Designing a nanobody against a DUF302 domain-containing protein

The target is a DUF302 domain-containing protein, or possibly one domain of it: MKYGILKETEYEFEEAIIKLNAELQKEGFGILMRIDLDEKFKAKLGIDFKKYTILGACNPKNAHKAILAEENVGLFLPCNVIVYEKGEKTVVAAIKPTIAMSSTENDAVYEIAKEIEESLKRAINSL

The starting binder is a nanobody, numbered sequentially along its chain: QVQLQESGGGLVQAGGSLRLSCAASGTTLSILFVGWYRQAPGKERELVAGIFSNGGTFYADSVKSRFTISRDNAKNTVYLQMNSLKPEDTAVYYCAAFHEKDLDTQYWGQGTQVTVSS

All structures and binding outcomes here come from computation, and none has been measured.

The first variant carries T105N in the binder's CDR3, where Thr105 has no lasting contact with the target. It outperforms the starting design in silico and becomes the best design so far. Asn105 makes no lasting contact either, so the interface does not explain the gain.

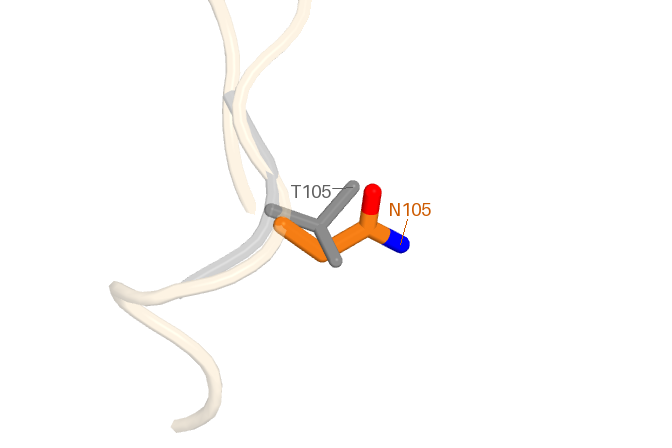
T105N, with no target residue near enough to draw; close-ups show the old side chain in gray, the new one in orange and target residues in blue. Dashes in these pictures mark polar contacts in a single prediction; only those that persist from model to model count as bonds in the text.

D104Y changes the adjacent CDR3 residue. Asp104 forms a backbone-to-backbone hydrogen bond with Ile31 in a target strand and rests against Leu32 beside it. The calculation strongly disfavors this variant, and no reliable binding arrangement emerges. Tyrosine could in principle form the same bond, so its bulk may keep the backbones from lining up.

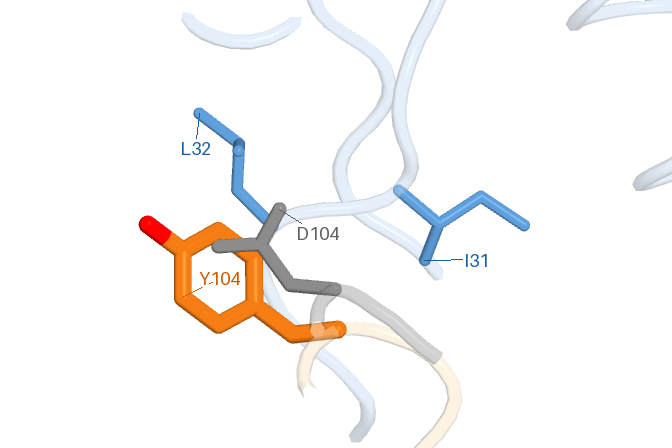
D104Y with target residues Ile31 and Leu32.

The next variant pairs D104P, at that same strand contact, with F58Y in CDR2, where Phe58 lies across Glu15, Ile18 and Lys19 of a target helix. It underperforms badly in silico and cannot be placed on the target with confidence. Proline lacks a backbone NH and restricts the loop's shape, which could upset the strand pairing, but the two mutations' effects cannot be separated.

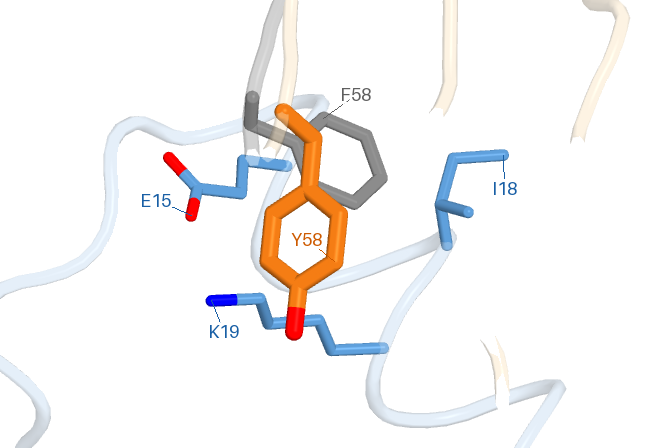
F58Y with target residues Glu15, Ile18 and Lys19, shown with the variant overlaid on the earlier design's pose.

F98L shrinks a CDR3 side chain that sits against the target's Ile18. This variant is heavily disfavored by the calculation, which finds no dependable complex. Leucine is still hydrophobic, but may lack the reach and flat face needed to cover Ile18.

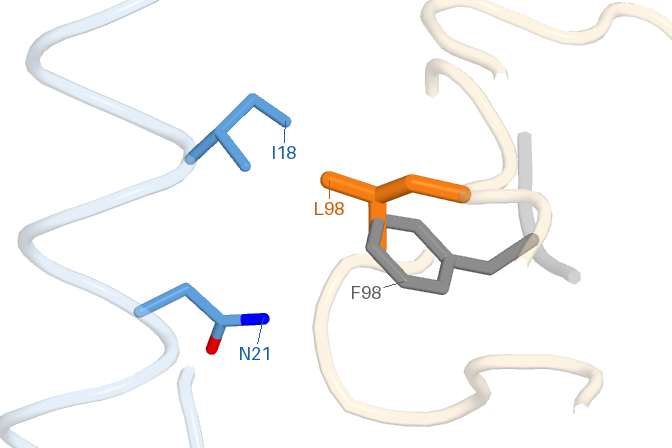
F98L with target residues Ile18 and Asn21.

L103W enlarges the CDR3 residue that leans on the target's Ile31. In silico, it underperforms the best design so far by a wide margin, and its position on the target is uncertain. Tryptophan's double ring is plausibly too big for the space.

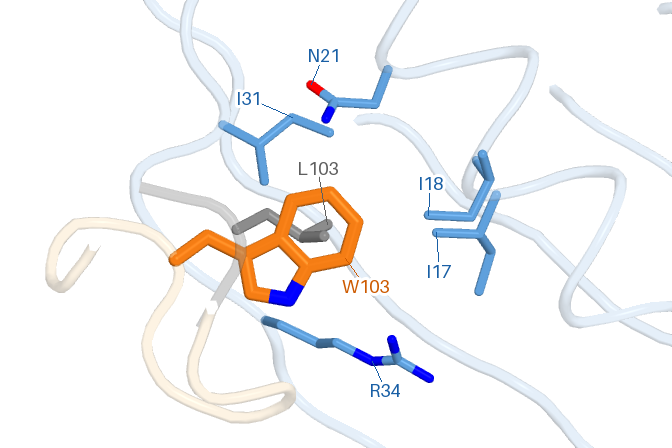
L103W with target residues Ile17, Ile18, Asn21, Ile31 and Arg34.

In CDR2, F52L replaces a ring that touches the target's Glu14, Glu15 and Ile18. The calculation strongly favors the variant, making it the best design so far. Leu52 touches only Glu14. Elsewhere, the binder's Leu47 leaves the target's Ala22, and the binder's Glu100 comes near the similarly charged Glu14. These changes do not explain the gain, though a smaller side chain may sit more easily against the helix.

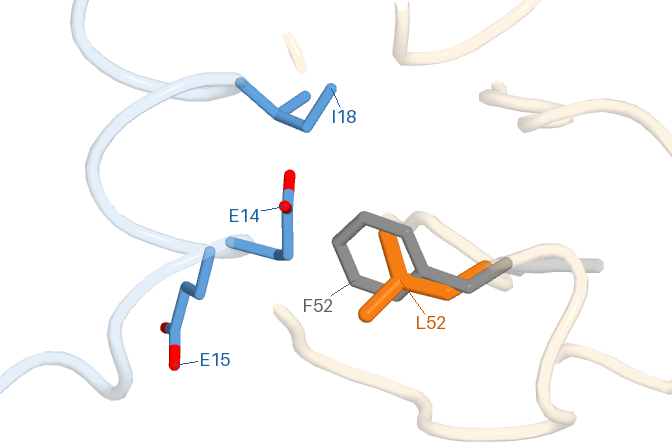
F52L with target residues Glu14, Glu15 and Ile18.

L103F puts a single aromatic ring in place of the leucine at the target's Ile31. The variant performs about the same in silico, and Leu103 stays. Phe103 keeps the Ile31 contact and reaches the target's Ile17, Ile18 and Asn21. The site seems to have room for this ring, but touching more residues brings no predicted benefit.

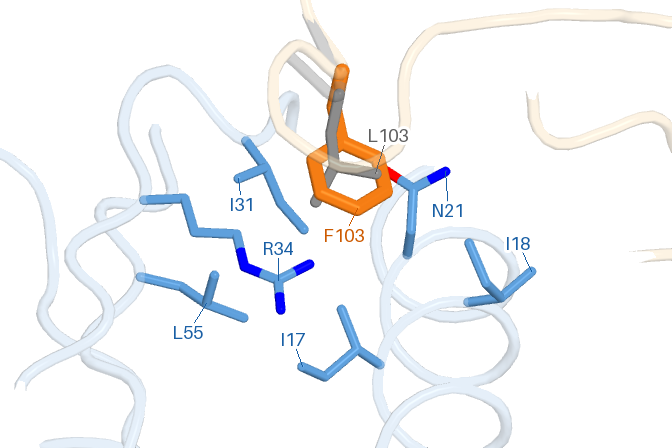
L103F with target residues Ile17, Ile18, Asn21, Ile31, Arg34 and Leu55.

L32M in CDR1 and G56R in CDR2 arrive together, at binder positions that have no persistent contact with the target. The pair is favored by the calculation, and both mutations are carried forward. Met32 remains out of contact, while Arg56 reaches Glu12 in a target loop. A positive side chain suits this acidic region, but neither mutation is tested alone, so the credit cannot be assigned.

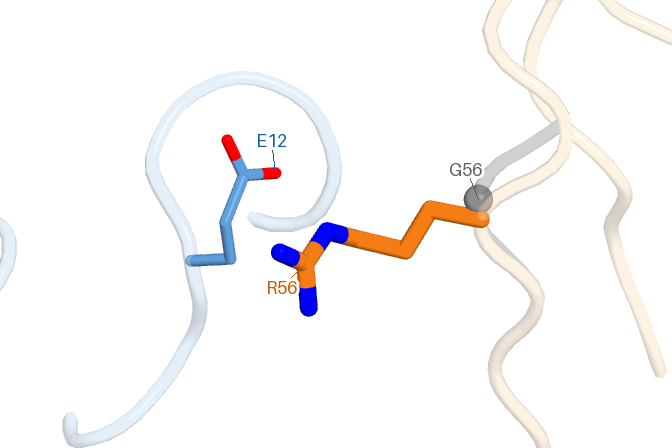
G56R with target residue Glu12.

L52F returns phenylalanine to the CDR2 position where leucine touches the target's Glu14. It greatly underperforms in silico, so Leu52 is kept. The ring again spans Glu14, Glu15 and Ile18, and the binder's framework Glu44 gains a salt bridge to the target's Lys26. Leucine is thus preferred in two different backgrounds, suggesting that fit matters more here than the extent of contact.

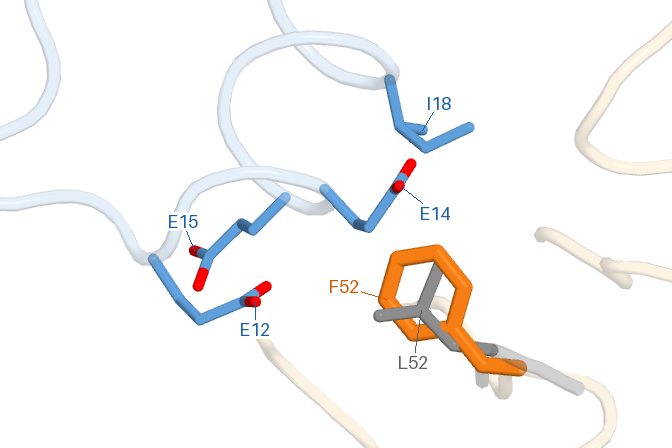
L52F with target residues Glu12, Glu14, Glu15 and Ile18.

L103K introduces a charge where the binder's Leu103 now touches the target's Asn21 and Ile31. The calculation disfavors it sharply. Lys103 shifts to the target's Leu32 and Met33, hydrogen bonding to the Leu32 backbone. The binder's Asp104 loses its side-on contact with Leu32, and its Lys101 loses a salt bridge to the target's Asp36, although Arg56 gains one to the target's Glu15. Giving up the hydrophobic contact with Ile31 probably unsettles this part of CDR3.

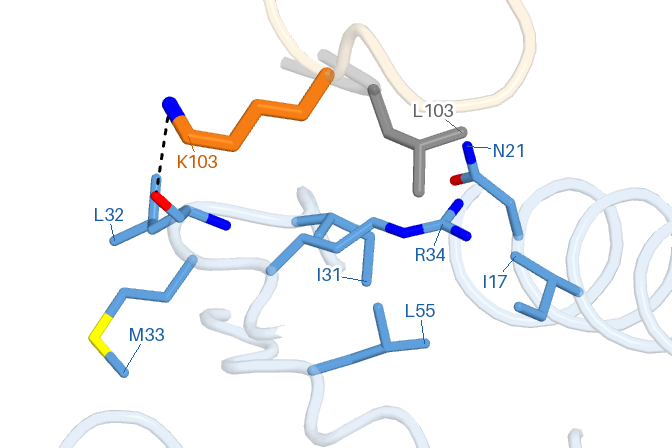
L103K with target residues Ile17, Asn21, Ile31, Leu32, Met33, Arg34 and Leu55.

F58H puts a smaller, polar ring in place of the CDR2 phenylalanine covering the target's Glu15, Ile18 and Lys19. This variant underperforms severely in silico. His58 hydrogen bonds to Glu15 and still touches Lys19, but no longer meets Ile18. The binder's Leu52 picks up Ile18, while its Glu44 parts from the target's Lys26. The new hydrogen bond apparently cannot replace a broad nonpolar surface.

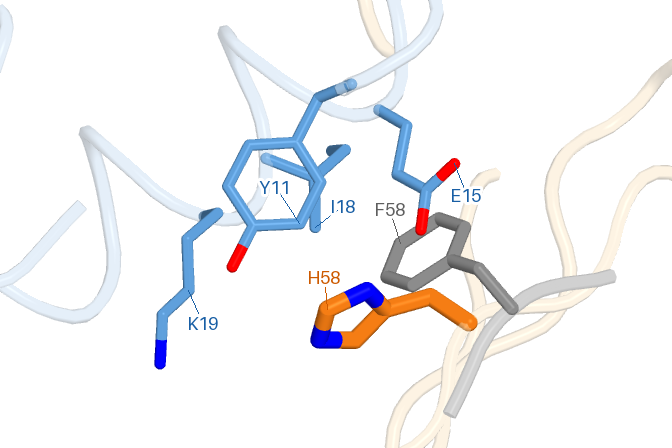
F58H with target residues Tyr11, Glu15, Ile18 and Lys19.

K101E reverses a charge in CDR3. Lys101 forms salt bridges with the target's Asp36 and Glu39, while lying near the positive Arg34. The variant is disfavored by the calculation. Glu101 only grazes Arg34, and the salt bridges are gone. Pairing with the acids seems to be worth more than removing the repulsion from the arginine.

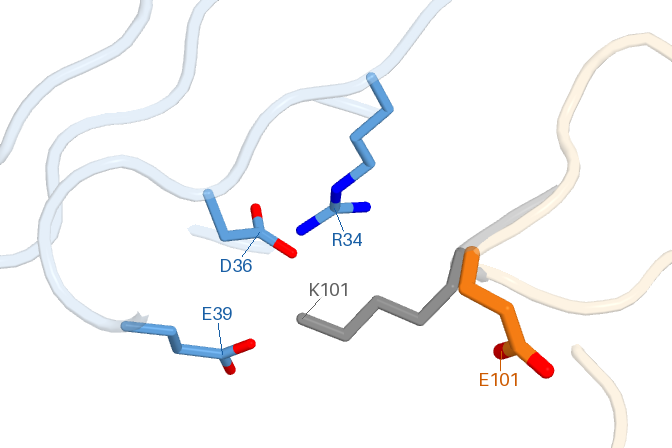
K101E with target residues Arg34, Asp36 and Glu39.

F58Q exchanges the binder's ring over the target's Glu15, Ile18 and Lys19 for a flexible amide. It substantially underperforms the best design so far in silico. Gln58 keeps Glu15 and Ile18 but loses Lys19, and the binder's Arg56 now touches Glu15. Since glutamine retains the contact that histidine loses, the likely requirement is phenylalanine's whole hydrophobic face.

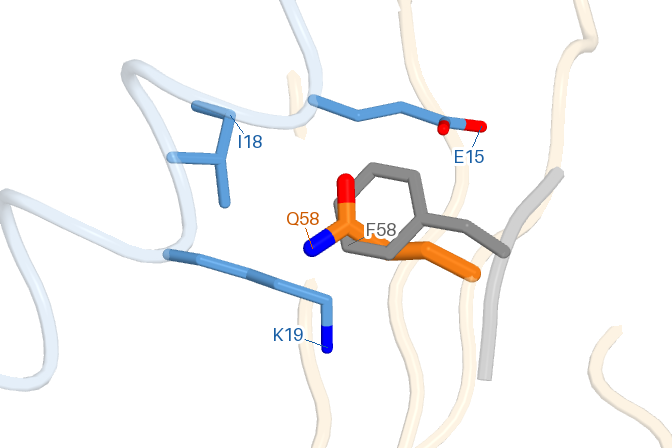
F58Q with target residues Glu15, Ile18 and Lys19.

E100D shortens an acidic CDR3 side chain. Glu100 makes a backbone hydrogen bond with the target's Arg34 and lies near the negative Glu14. The calculation strongly disfavors the change. Asp100 keeps both the bond and the repulsion, so the contacts leave the drop unexplained. The shorter side chain may hold its charge in a less comfortable place.

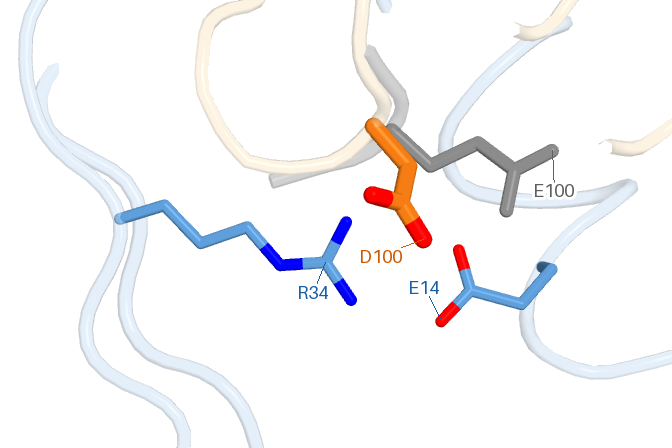
E100D with target residues Glu14 and Arg34.

Another variant combines L52R and K101R. The binder's Leu52 touches the target's Glu14, and its Lys101 pairs with the target's Asp36 and Glu39 near Arg34. The combination underperforms by a large margin in silico and yields no trustworthy binding mode. Both arginines look well matched to the nearby acids, yet either could be too bulky, and this variant cannot tell them apart.

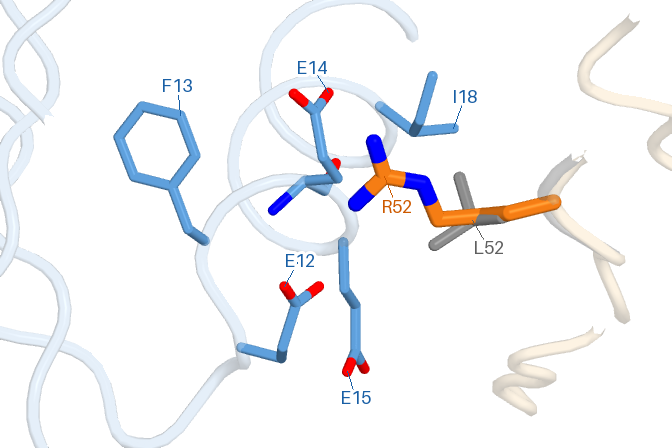
L52R with target residues Glu12, Phe13, Glu14, Glu15 and Ile18, shown with the variant overlaid on the earlier design's pose.

E100Q keeps the length of the binder's Glu100 but removes its charge, next to the target's Glu14 and Arg34. The variant outperforms the best design so far in silico and takes its place. Gln100 retains the backbone hydrogen bond with Arg34, the repulsion from Glu14 disappears, and the binder's Arg56 gains a salt bridge to the target's Glu15. Together with the aspartate result, this suggests that the position prefers a long, uncharged side chain.

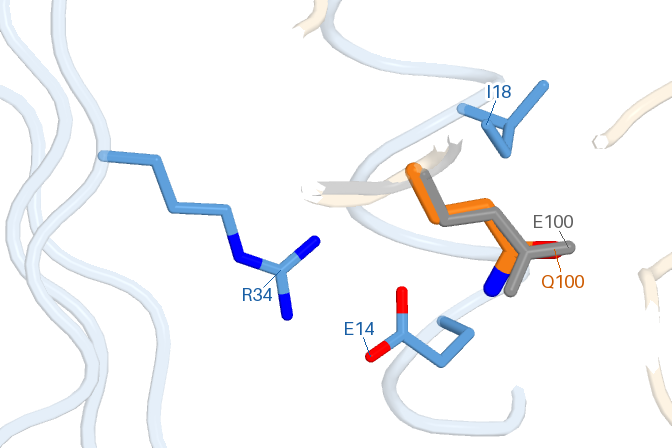
E100Q with target residues Glu14, Ile18 and Arg34.

F33Y adds a hydroxyl to the CDR1 ring that rests on the target's Ile18. The calculation is essentially indifferent, and Phe33 stays. Tyr33 holds the same contact, while the binder's Leu47 slips off the target's Ala22. The shared ring probably does the work.

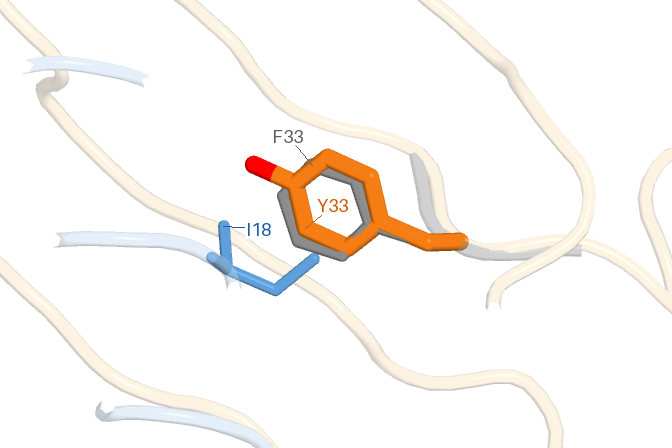
F33Y with target residue Ile18.

Y59G removes a CDR2 side chain at a position that only brushes the target's Lys19. In silico the result is much the same, so Tyr59 is retained. Gly59 brushes Lys19 too, suggesting that the tyrosine ring adds little to the interface.

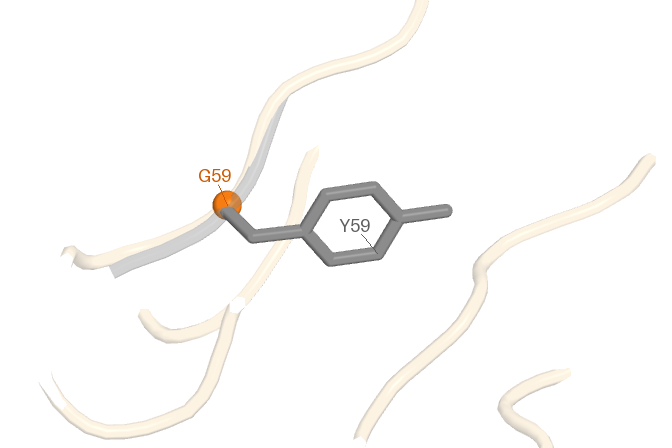
Y59G, with no target residue near enough to draw.

The overall best design carries L32M, F52L, G56R, E100Q and T105N. It far outperforms the starting design in silico, and its interface is predicted with confidence.

Its sequence is: QVQLQESGGGLVQAGGSLRLSCAASGTTLSIMFVGWYRQAPGKERELVAGILSNGRTFYADSVKSRFTISRDNAKNTVYLQMNSLKPEDTAVYYCAAFHQKDLDNQYWGQGTQVTVSS

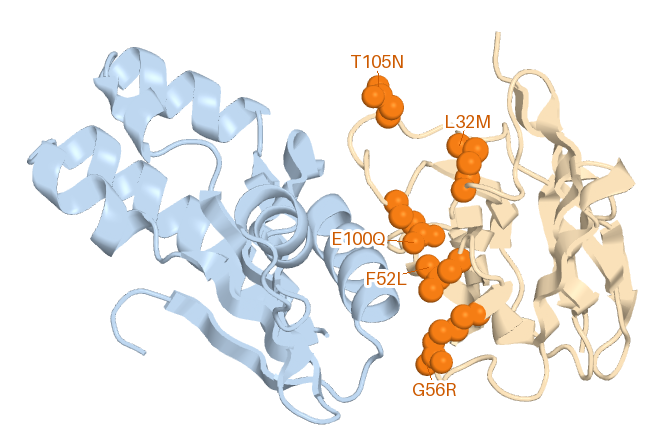
The whole final complex, with the target in pale blue, the binder in pale orange and side chains that differ from the start as orange spheres.

Against this target, the predictions favor aromatic cover for the helix around Ile18, supplied by the binder's Phe33, Phe58 and Phe98. Tyrosine is tolerated at 33, but histidine or glutamine at 58 and leucine at 98 should be avoided. Position 52, beside the target's Glu14, does much better with leucine than with phenylalanine.

At the target's Ile31, the predictions favor leucine or phenylalanine at binder position 103, with tryptophan and lysine to be avoided. The binder's Asp104 pairs its backbone with that strand and is best kept, as both variants that replace it fare poorly. The binder's Leu47, Glu44 and Gln106 also meet the target's Ala22, Lys26 and Gln25, respectively, though their preferences are untested.

Around the target's acids, the predictions favor the binder's Lys101 facing Asp36 and Glu39, and a neutral Gln100 near Glu14, with negative charge avoided at both positions. The binder's Arg56 forms modelled salt bridges with the target's Glu12 and Glu15, although its benefit is seen only together with Met32. Asn105 is also favored, for reasons the contacts do not reveal. Overall, the predictions favor well-sized hydrophobic side chains and compatible charges over simply touching more of the target.